The binder, a nanobody, covered a mostly helical face of a YlxR family protein from an Actinomycetota bacterium. On this face, leucines and alanines lay among charged glutamate, lysine and arginine side chains. All structures and changes in binding described here were computed, and none was measured.

Target: MLKKEPIRTCVGCRQKKPKTKLVRIVKEHKEVIIDDTGKKSGRGAYICLNEKCIEQALRSDSLSRALKCTFDEKTLAAELLKKAGHKNDQTSQGNG

Starting nanobody: EVQLVESGGGLVQAGGSLRLSCVASGITNFKSAMAWYRQPPGNERDWVATILRGFAFYADSVKGRFTVSRDNAKNTLYLQMNSLEPEDTATYYCWDHRRNIWGQGTLVTVSS

This is the structural model for those sequences.
């Protein structure tokens, strides 16, 4: 039915991008987590998975504002960086 | 080709200080995000501190006591640990974001 990707704004760089090019962060119950499925219930925020956008979001509290809650943004930023590193490893598996 | 080697761990009394080093080999420019993690005995590996483009941030449990830094000329990441507590006992690992590689770890034991 709807085949066109929705557009979302990265909380880091403020650029509009297809939803599939961003990582979704959601508040689930009392926790803020990375939503790998895109289907978890709740308010979502979106961010590019790179160092610059993660730094900008952390410095400006953009995730807390987007999710309208207070949480440990530092621990989440570390998780996002780890996820970005894992993705880089898979992407560059062919040549170092 | 790129390897991370941690050093500086050991046995220290509570209230003491240690400085950990993580030397990266095979890197021509040392600019990516790097982090320290620790694995307490019998537990999962926990995040400790990250340095990201010169911006440093810390887990709440170590904030104010630990300082992460790096020396790009020496390809070395440091973790200065002050006011150590027995709960800081763990194997400490260095992690490089760009290459998603870990060092082998250095054991820190804090006695009461």
């Amino acid at each position: 039915m709807l085949k066109k990707e929705p557009i979302r704004t990265c909380v880091g760089c403020r650029q509009k991008k297809p939803k599939t090019k961003l990582v979704r962060i959601v508040k689930e119950h009392k926790e803020v987590i990375i939503d790998d499925t895109g289907k978890k219930s709740g308010r979502g925020a979106y961010i590019c998975l790179n160092e610059k956008c993660i730094e900008q979001a952390l410095r400006s509290d953009s995730l807390s504002r987007a999710l309208k809650c207070t949480f440990d943004e530092k621990t989440l930023a570390a998780e996002l960086l780890k996820k970005a590193g894992h993705k880089n490893d898979q992407t560059s598996q062919g040549n170092g | 080709e790129v390897q991370l080697v941690e050093s500086g761990g050991g046995l220290v009394q509570a209230g003491g200080s240690l400085r950990l080093s993580c030397v990266a080999s095979g890197i021509t420019n040392f600019k990516s995000a790097m982090a320290w993690y620790r694995q307490p005995p019998g537990n999962e590996r926990d995040w400790v501190a990250t340095i990201l483009r010169g911006f440093a941030f810390y887990a709440d449990s170590v904030k104010g006591r630990f300082t992460v830094s790096r020396d790009n000329a020496k390809n070395t990441l440091y973790l200065q640990m002050n006011s150590l507590e027995p709960e800081d006992t763990a194997t400490y690992y260095c992690w490089d974001h760009r290459r998603n590689i870990w060092g082998q770890g250095t054991l820190v034991t804090v006695s009461s």

Residues are numbered sequentially along each chain, not by an antibody scheme.

## Candidate 1: A56L

The binder's A56, in CDR2, had no steady contact with the target. Modeling suggested that, upon A56L, the binder gained affinity, and this candidate became the current lead. The leucine made no steady contact either, but nearby R53 now lay against the target's E51 and K52. The benefit may have come indirectly, through the way the loop sat.

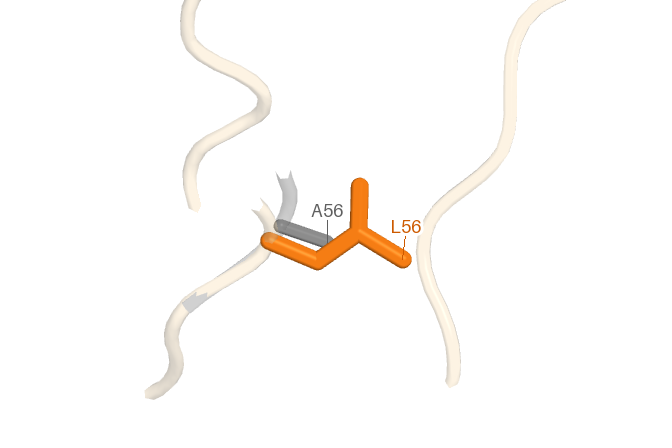
A56L, with no target residue near enough to draw; close-ups show the old side chain in gray, the new in orange and target residues in blue. These views use one predicted model apiece and draw its polar contacts as dashes; a bond that most other predictions lack is treated as absent in the text.

## Candidate 2: R53D

R53, in CDR2, touched the target's E51, K52 and E55 and formed a salt bridge with E55. Once R53D was adopted, the binder was predicted to bind far more loosely, and the swap was dropped. No reliable pose emerged. Aspartate probably both removed the salt bridge and brought a negative charge up to two glutamates.

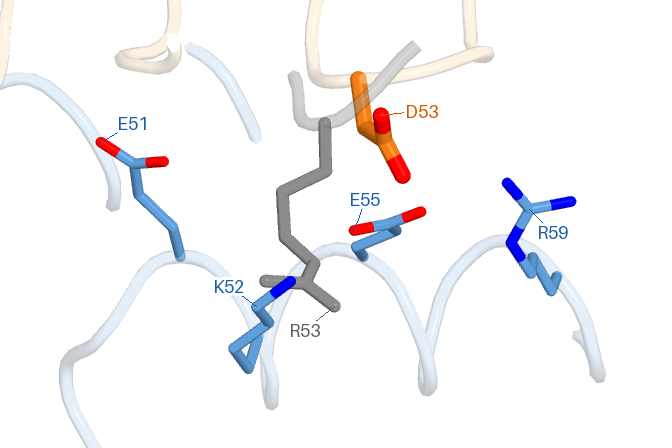
R53D with target residues E51, K52, E55 and R59.

## Candidate 3: R99Y

R99, in CDR3, made no lasting contact with the target. With R99Y, predicted binding improved, and the swap joined A56L in the current lead. The tyrosine also stayed clear of the target. The binder's N100 traded a hydrogen bond to the backbone of target G85 for one to D89, while its H97 lost touch with L81. These shifts did not clearly explain the gain.

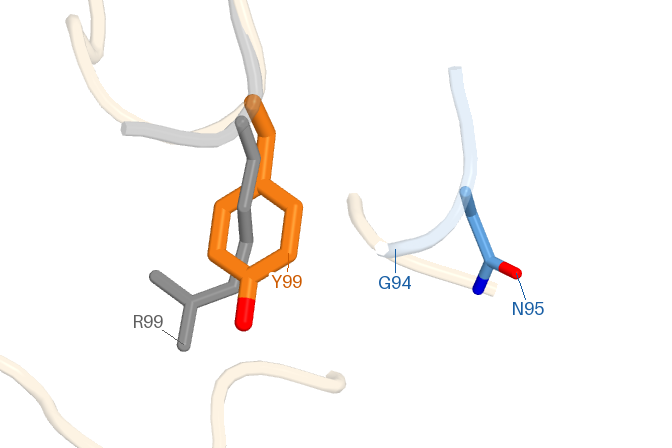
R99Y with target residues G94 and N95.

## Candidate 4: L52N

L52, in CDR2, nestled among the target's E51, I54, E55 and L81. Following L52N, computed affinity fell sharply relative to the current lead, which was kept. The variant could not be placed with confidence. Asparagine is close to leucine in size but polar, so it was probably a poor partner for the hydrocarbon of I54 and L81.

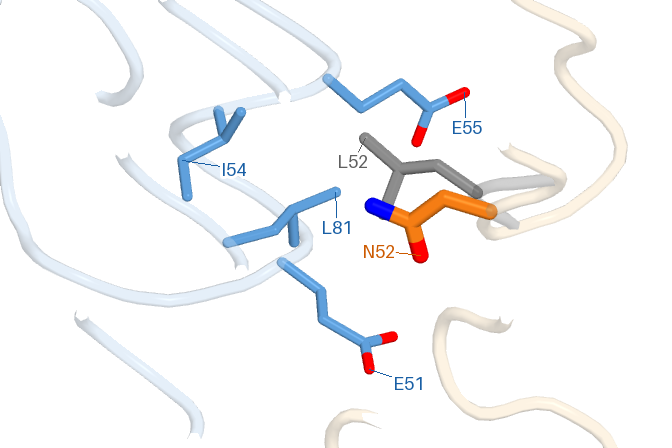
L52N laid onto the earlier design's pose, with target residues E51, I54, E55 and L81.

## Candidate 5: H97L

H97, in CDR3, hydrogen-bonded to the target's E51 and rested against E51 and A84. Modeling suggested that, upon H97L, the binder lost much of its affinity, and the candidate was set aside. It had no dependable pose. A leucine side chain cannot form the hydrogen bond to E51, which may have mattered with the rest of the interface as it then stood.

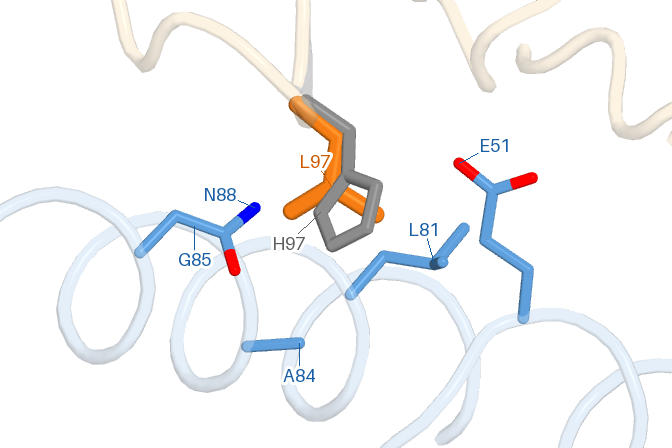
H97L laid onto the earlier design's pose, with target residues E51, L81, A84, G85 and N88.

## Candidate 6: F57L/Y58P/N100D

In CDR2, F57 lay against the target's L58, K74 and A77, and Y58 grazed K74. In CDR3, N100 touched G85, H86 and D89 and hydrogen-bonded to D89. With all three swaps adopted, the binder was expected to bind much more loosely, so the current lead stood.

The pose shifted. L57 kept L58 and K74, P58 had no steady contact, and D100 kept only G85. The binder's W47 also lost K74, and R53 lost E51 and K52. Proline may have strained the backbone and aspartate may have repelled D89, but neither was tested alone.

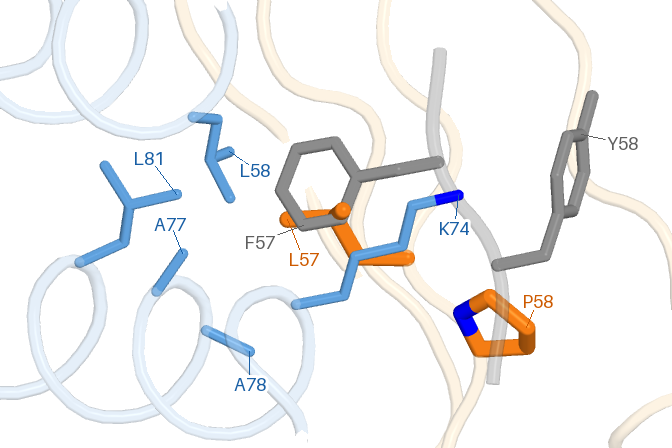
F57L and Y58P with target residues L58, K74, A77, A78 and L81.

## Candidate 7: R98K

R98, in CDR3, only brushed the target's N88. Predicted binding was essentially unaffected by R98K, and the swap was not carried forward. Lysine brushed N88 in the same way, as might be expected for a like-charged replacement at the rim.

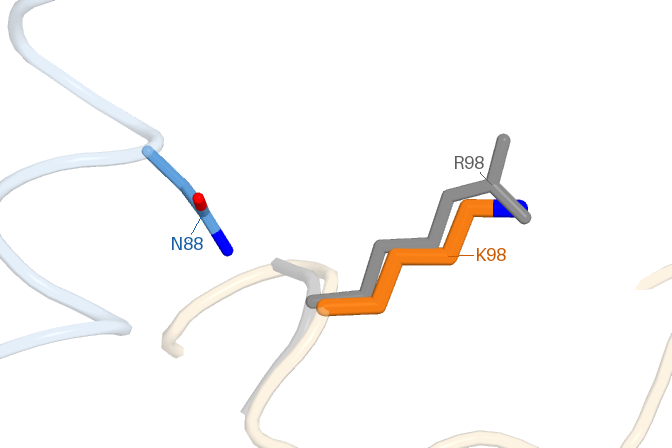
R98K with target residue N88.

## Candidate 8: S32Y/F57L/N100M

S32, in CDR1, skimmed the target's E51. F57 touched L58, K74 and A77, and N100 met G85, H86 and D89. After the three swaps, modeled affinity dropped far below that of the current lead, which stayed.

In a shifted pose, Y32 pressed on E51, L57 lay on K74, A77 and A78, and M100 touched N88, with the hydrogen bond to D89 gone. The binder's A33 lost L81, and W47 lost K74 and T75. The new contacts apparently did not repay the displacement, though no single swap could be blamed.

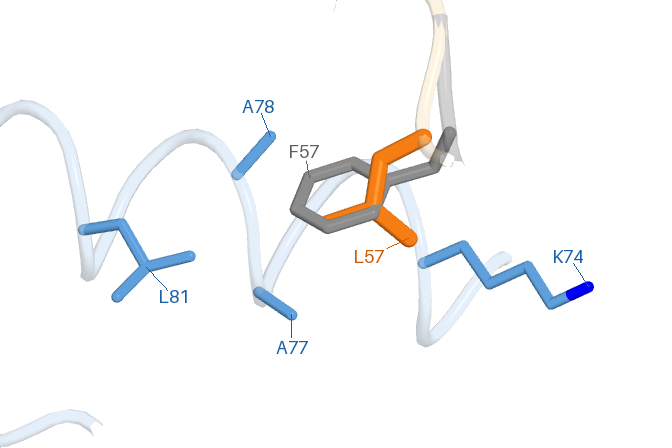
F57L, with the old binder laid onto the new pose and target residues K74, A77, A78 and L81.

## Candidate 9: L52F/F55L/Y58F

All three positions lay in CDR2. L52 sat among the target's E51, I54, E55 and L81, F55 covered E55, L58 and R59, and Y58 grazed K74. Modeling suggested that these swaps cost the binder a great deal of affinity, and none was kept. No convincing pose was found. Phenylalanine may have been too bulky for the space around position 52, but the other swaps could have contributed.

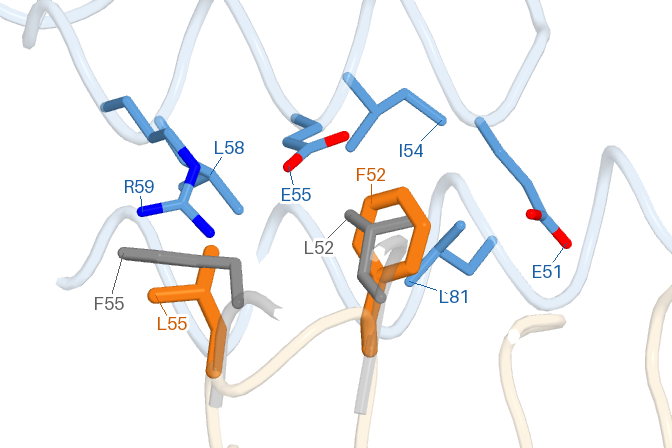
L52F and F55L with target residues E51, I54, E55, L58, R59 and L81.

## Candidate 10: F55T/F57L/H97L

The binder's F55 covered the target's E55, L58 and R59, F57 touched L58, K74 and A77, and H97 touched A84 and hydrogen-bonded to E51. Once these swaps were adopted, the binder was predicted to bind more tightly, and all three entered the current lead.

T55 hydrogen-bonded to E55 through both side chain and backbone, and the backbone of neighboring G54 joined in. L57 touched only L58. L97 lay against E51, L81 and A84 and made a backbone hydrogen bond with N88. The binder's A33 lost L81, while its K63 no longer sat near the like-charged target K74.

H97L had fared badly alone, and F57L had appeared in two losing combinations. Firmer anchoring on E55 may have made the histidine's hydrogen bond dispensable, but the gain could be credited only to the set.

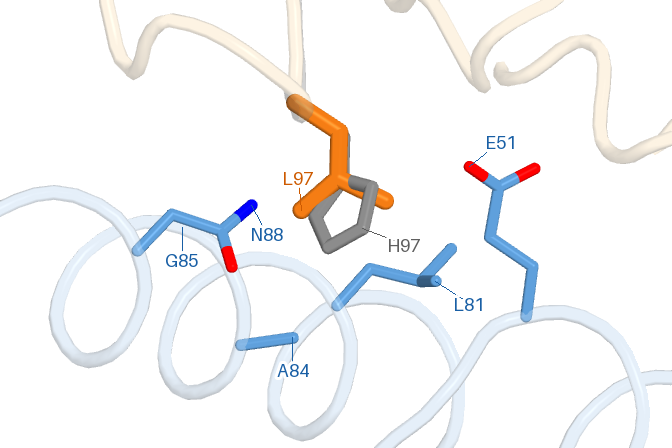
H97L with target residues E51, L81, A84, G85 and N88.

## Candidate 11: T55K

The binder's T55 held the target's E55 through side-chain and backbone hydrogen bonds. With T55K, predicted binding suffered heavily, and threonine stayed. The variant had no trustworthy pose. Although lysine could in principle pair with E55, it probably could not reproduce the short-range bond of the hydroxyl, and it may have been repelled by the target's R59.

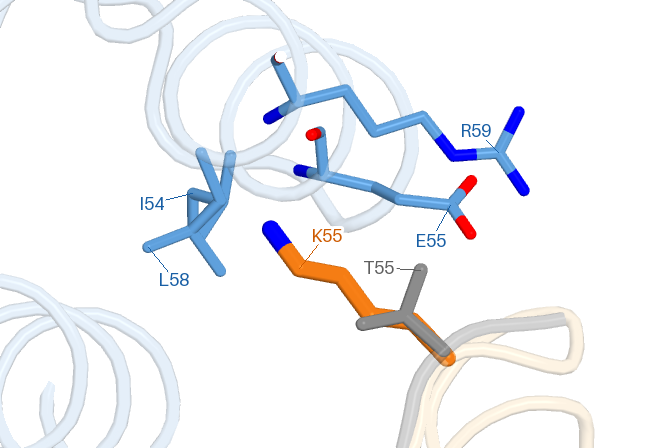
T55K laid onto the earlier design's pose, with target residues I54, E55, L58 and R59.

## Candidate 12: G54L

G54, in CDR2, made a backbone hydrogen bond to the target's E55. Following G54L, computed affinity held at about the level of the current lead, which was retained. L54 kept that bond, added one to R59 and lay against both residues, while L57 reached K74. However, R53 no longer rested on E51, K52 and E55, so gains and losses seemed to cancel.

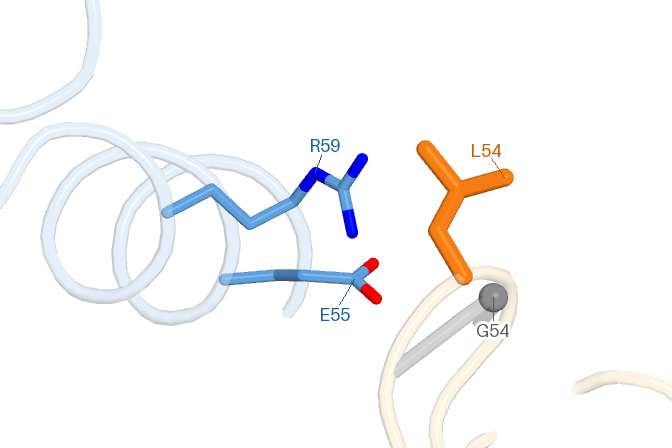
G54L with target residues E55 and R59.

## Candidate 13: S32K/T50K/L97E

The binder's S32 skimmed the target's E51, and T50, in CDR2, skimmed L81. L97 touched E51, L81 and A84 and bonded to N88 through the backbone. Modeling suggested a large loss of affinity upon these swaps, and they were discarded. The pose could not be resolved. A glutamate beside E51 and a lysine beside hydrophobic L81 were both plausible causes, though neither was isolated.

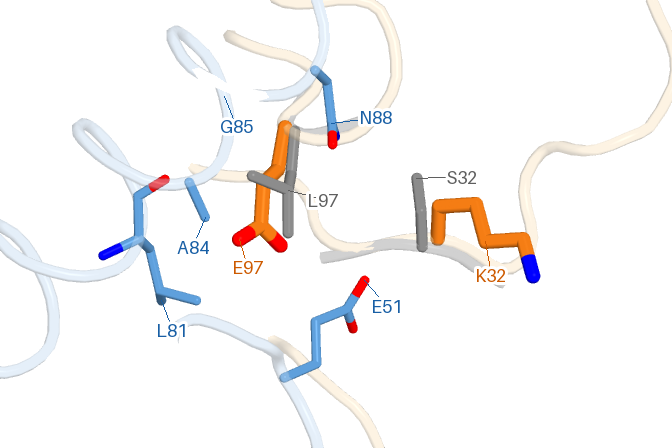
L97E and S32K laid onto the earlier design's pose, with target residues E51, L81, A84, G85 and N88.

## Candidate 14: L97F

The binder's L97 lay against the target's E51, L81 and A84, with a backbone hydrogen bond to N88. With L97F in place, the binder was expected to bind more loosely, so leucine remained. F97 kept those neighbors and added G85, and the binder's A33 regained L81, but the bond to N88 was no longer seen. The larger ring may have nudged the loop out of position.

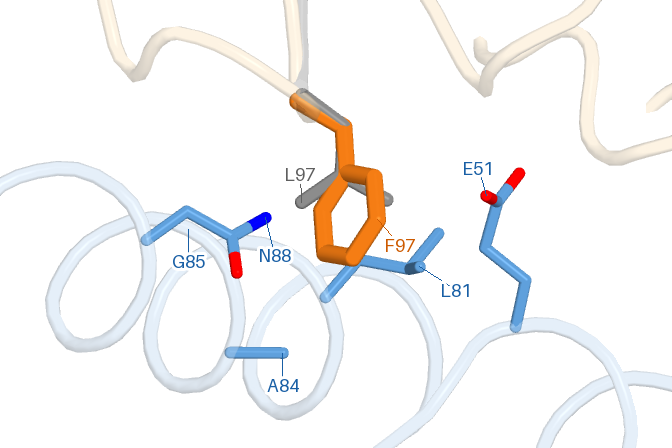
L97F with target residues E51, L81, A84, G85 and N88.

## Candidate 15: Y58W

The binder's Y58 had only glancing contact with the target's K74. Y58W left predicted binding about the same and was not adopted. Tryptophan reached K74 no better, suggesting that the extra ring area went unused.

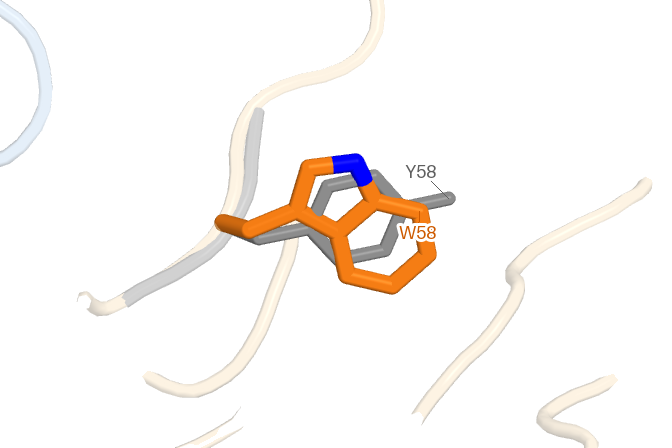
Y58W, with no target residue near enough to draw.

## Candidate 16: R53K/G54A/L57P

In CDR2, R53 touched the target's E51 and K52 and formed a salt bridge with E55, G54 bonded to E55 through the backbone, and L57 touched L58. After these swaps, modeled affinity decreased steeply, and the current lead was unchanged.

K53 only grazed E51 and E55, without a salt bridge. A54 kept the backbone bond and touched R59, and P57 met K74 instead of L58. T55 lost its side-chain bond to E55, L97 lost its bond to N88, and the binder's K63 again approached K74. Since leucine had been tolerated at 54, the lysine and proline were the likelier causes.

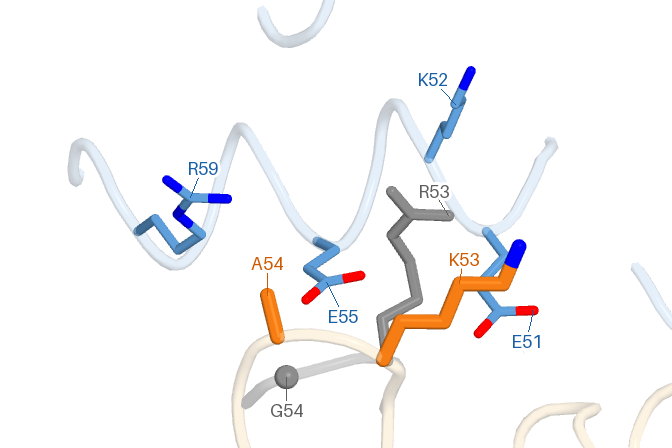
R53K and G54A with target residues E51, K52, E55 and R59.

## Candidate 17: S32G/L97K/R98G

The binder's S32 skimmed the target's E51, L97 touched E51, L81 and A84, and both L97 and R98 made backbone hydrogen bonds with N88. Modeling suggested that, upon these swaps, the binder roughly retained its affinity, and they were not taken forward. K97 formed a salt bridge with E51 and still touched L81, as A33 now did too. G32 and G98 only brushed E51 and N88, respectively. The salt bridge may have offset the lost bonds to N88.

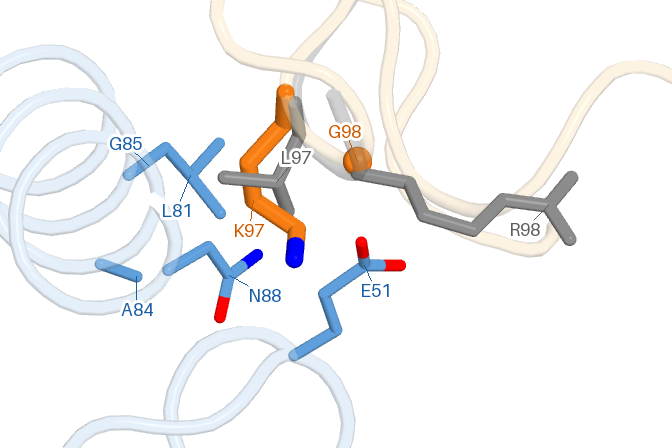
L97K and R98G with target residues E51, L81, A84, G85 and N88.

## What the target asked of a binder

The best design was candidate 10, carrying F55T/A56L/F57L/H97L/R99Y. It had a confidently modeled interface and was predicted to bind far better than the starting nanobody.

Final nanobody: EVQLVESGGGLVQAGGSLRLSCVASGITNFKSAMAWYRQPPGNERDWVATILRGTLLYADSVKGRFTVSRDNAKNTLYLQMNSLEPEDTATYYCWDLRYNIWGQGTLVTVSS

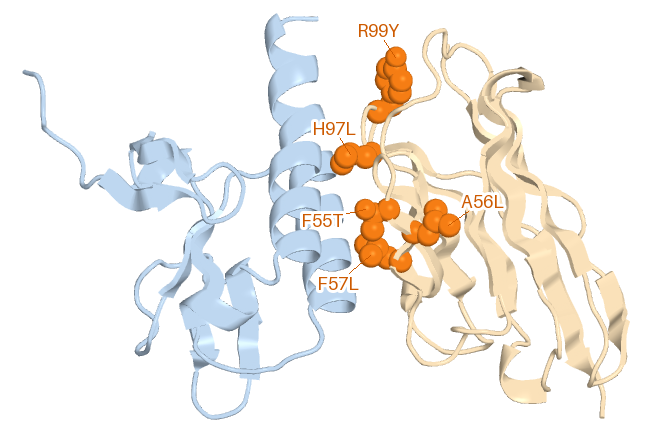
The final complex, with the target in pale blue, the binder in pale orange and side chains that differ from the start as orange spheres.

The predictions favored a CDR2 built around the target's E55, with arginine at 53 for the salt bridge and backbone hydrogen bonds from 54 and 55. Beside these, they favored a medium hydrophobic side chain, leucine, at 52 against I54 and L81. Threonine at 55, leucine at 57 against L58, and leucine at 97 against E51, L81 and A84 were favored as a set. L56 and Y99 each helped without steady contact.

The rest of the interface came from residues that were never varied, along with N100 on target G85 and D89. The binder's A33 bonded to E51 through the backbone, and D60 formed a salt bridge with K74 despite lying near D72. W47 covered K74, T75 and A78, W95 covered L81 and K82, and W102 lay on K82.

The predictions argued against aspartate at 53, asparagine at 52, lysine at 55, phenylalanine at 97, and H97L without its CDR2 partners. Prolines in CDR2 and acidic residues at 97 or 100 looked unfavorable too, though only within combinations. Conservative swaps at 58 and 98 changed little, and added contacts at 54 brought no predicted gain when R53 lost its own.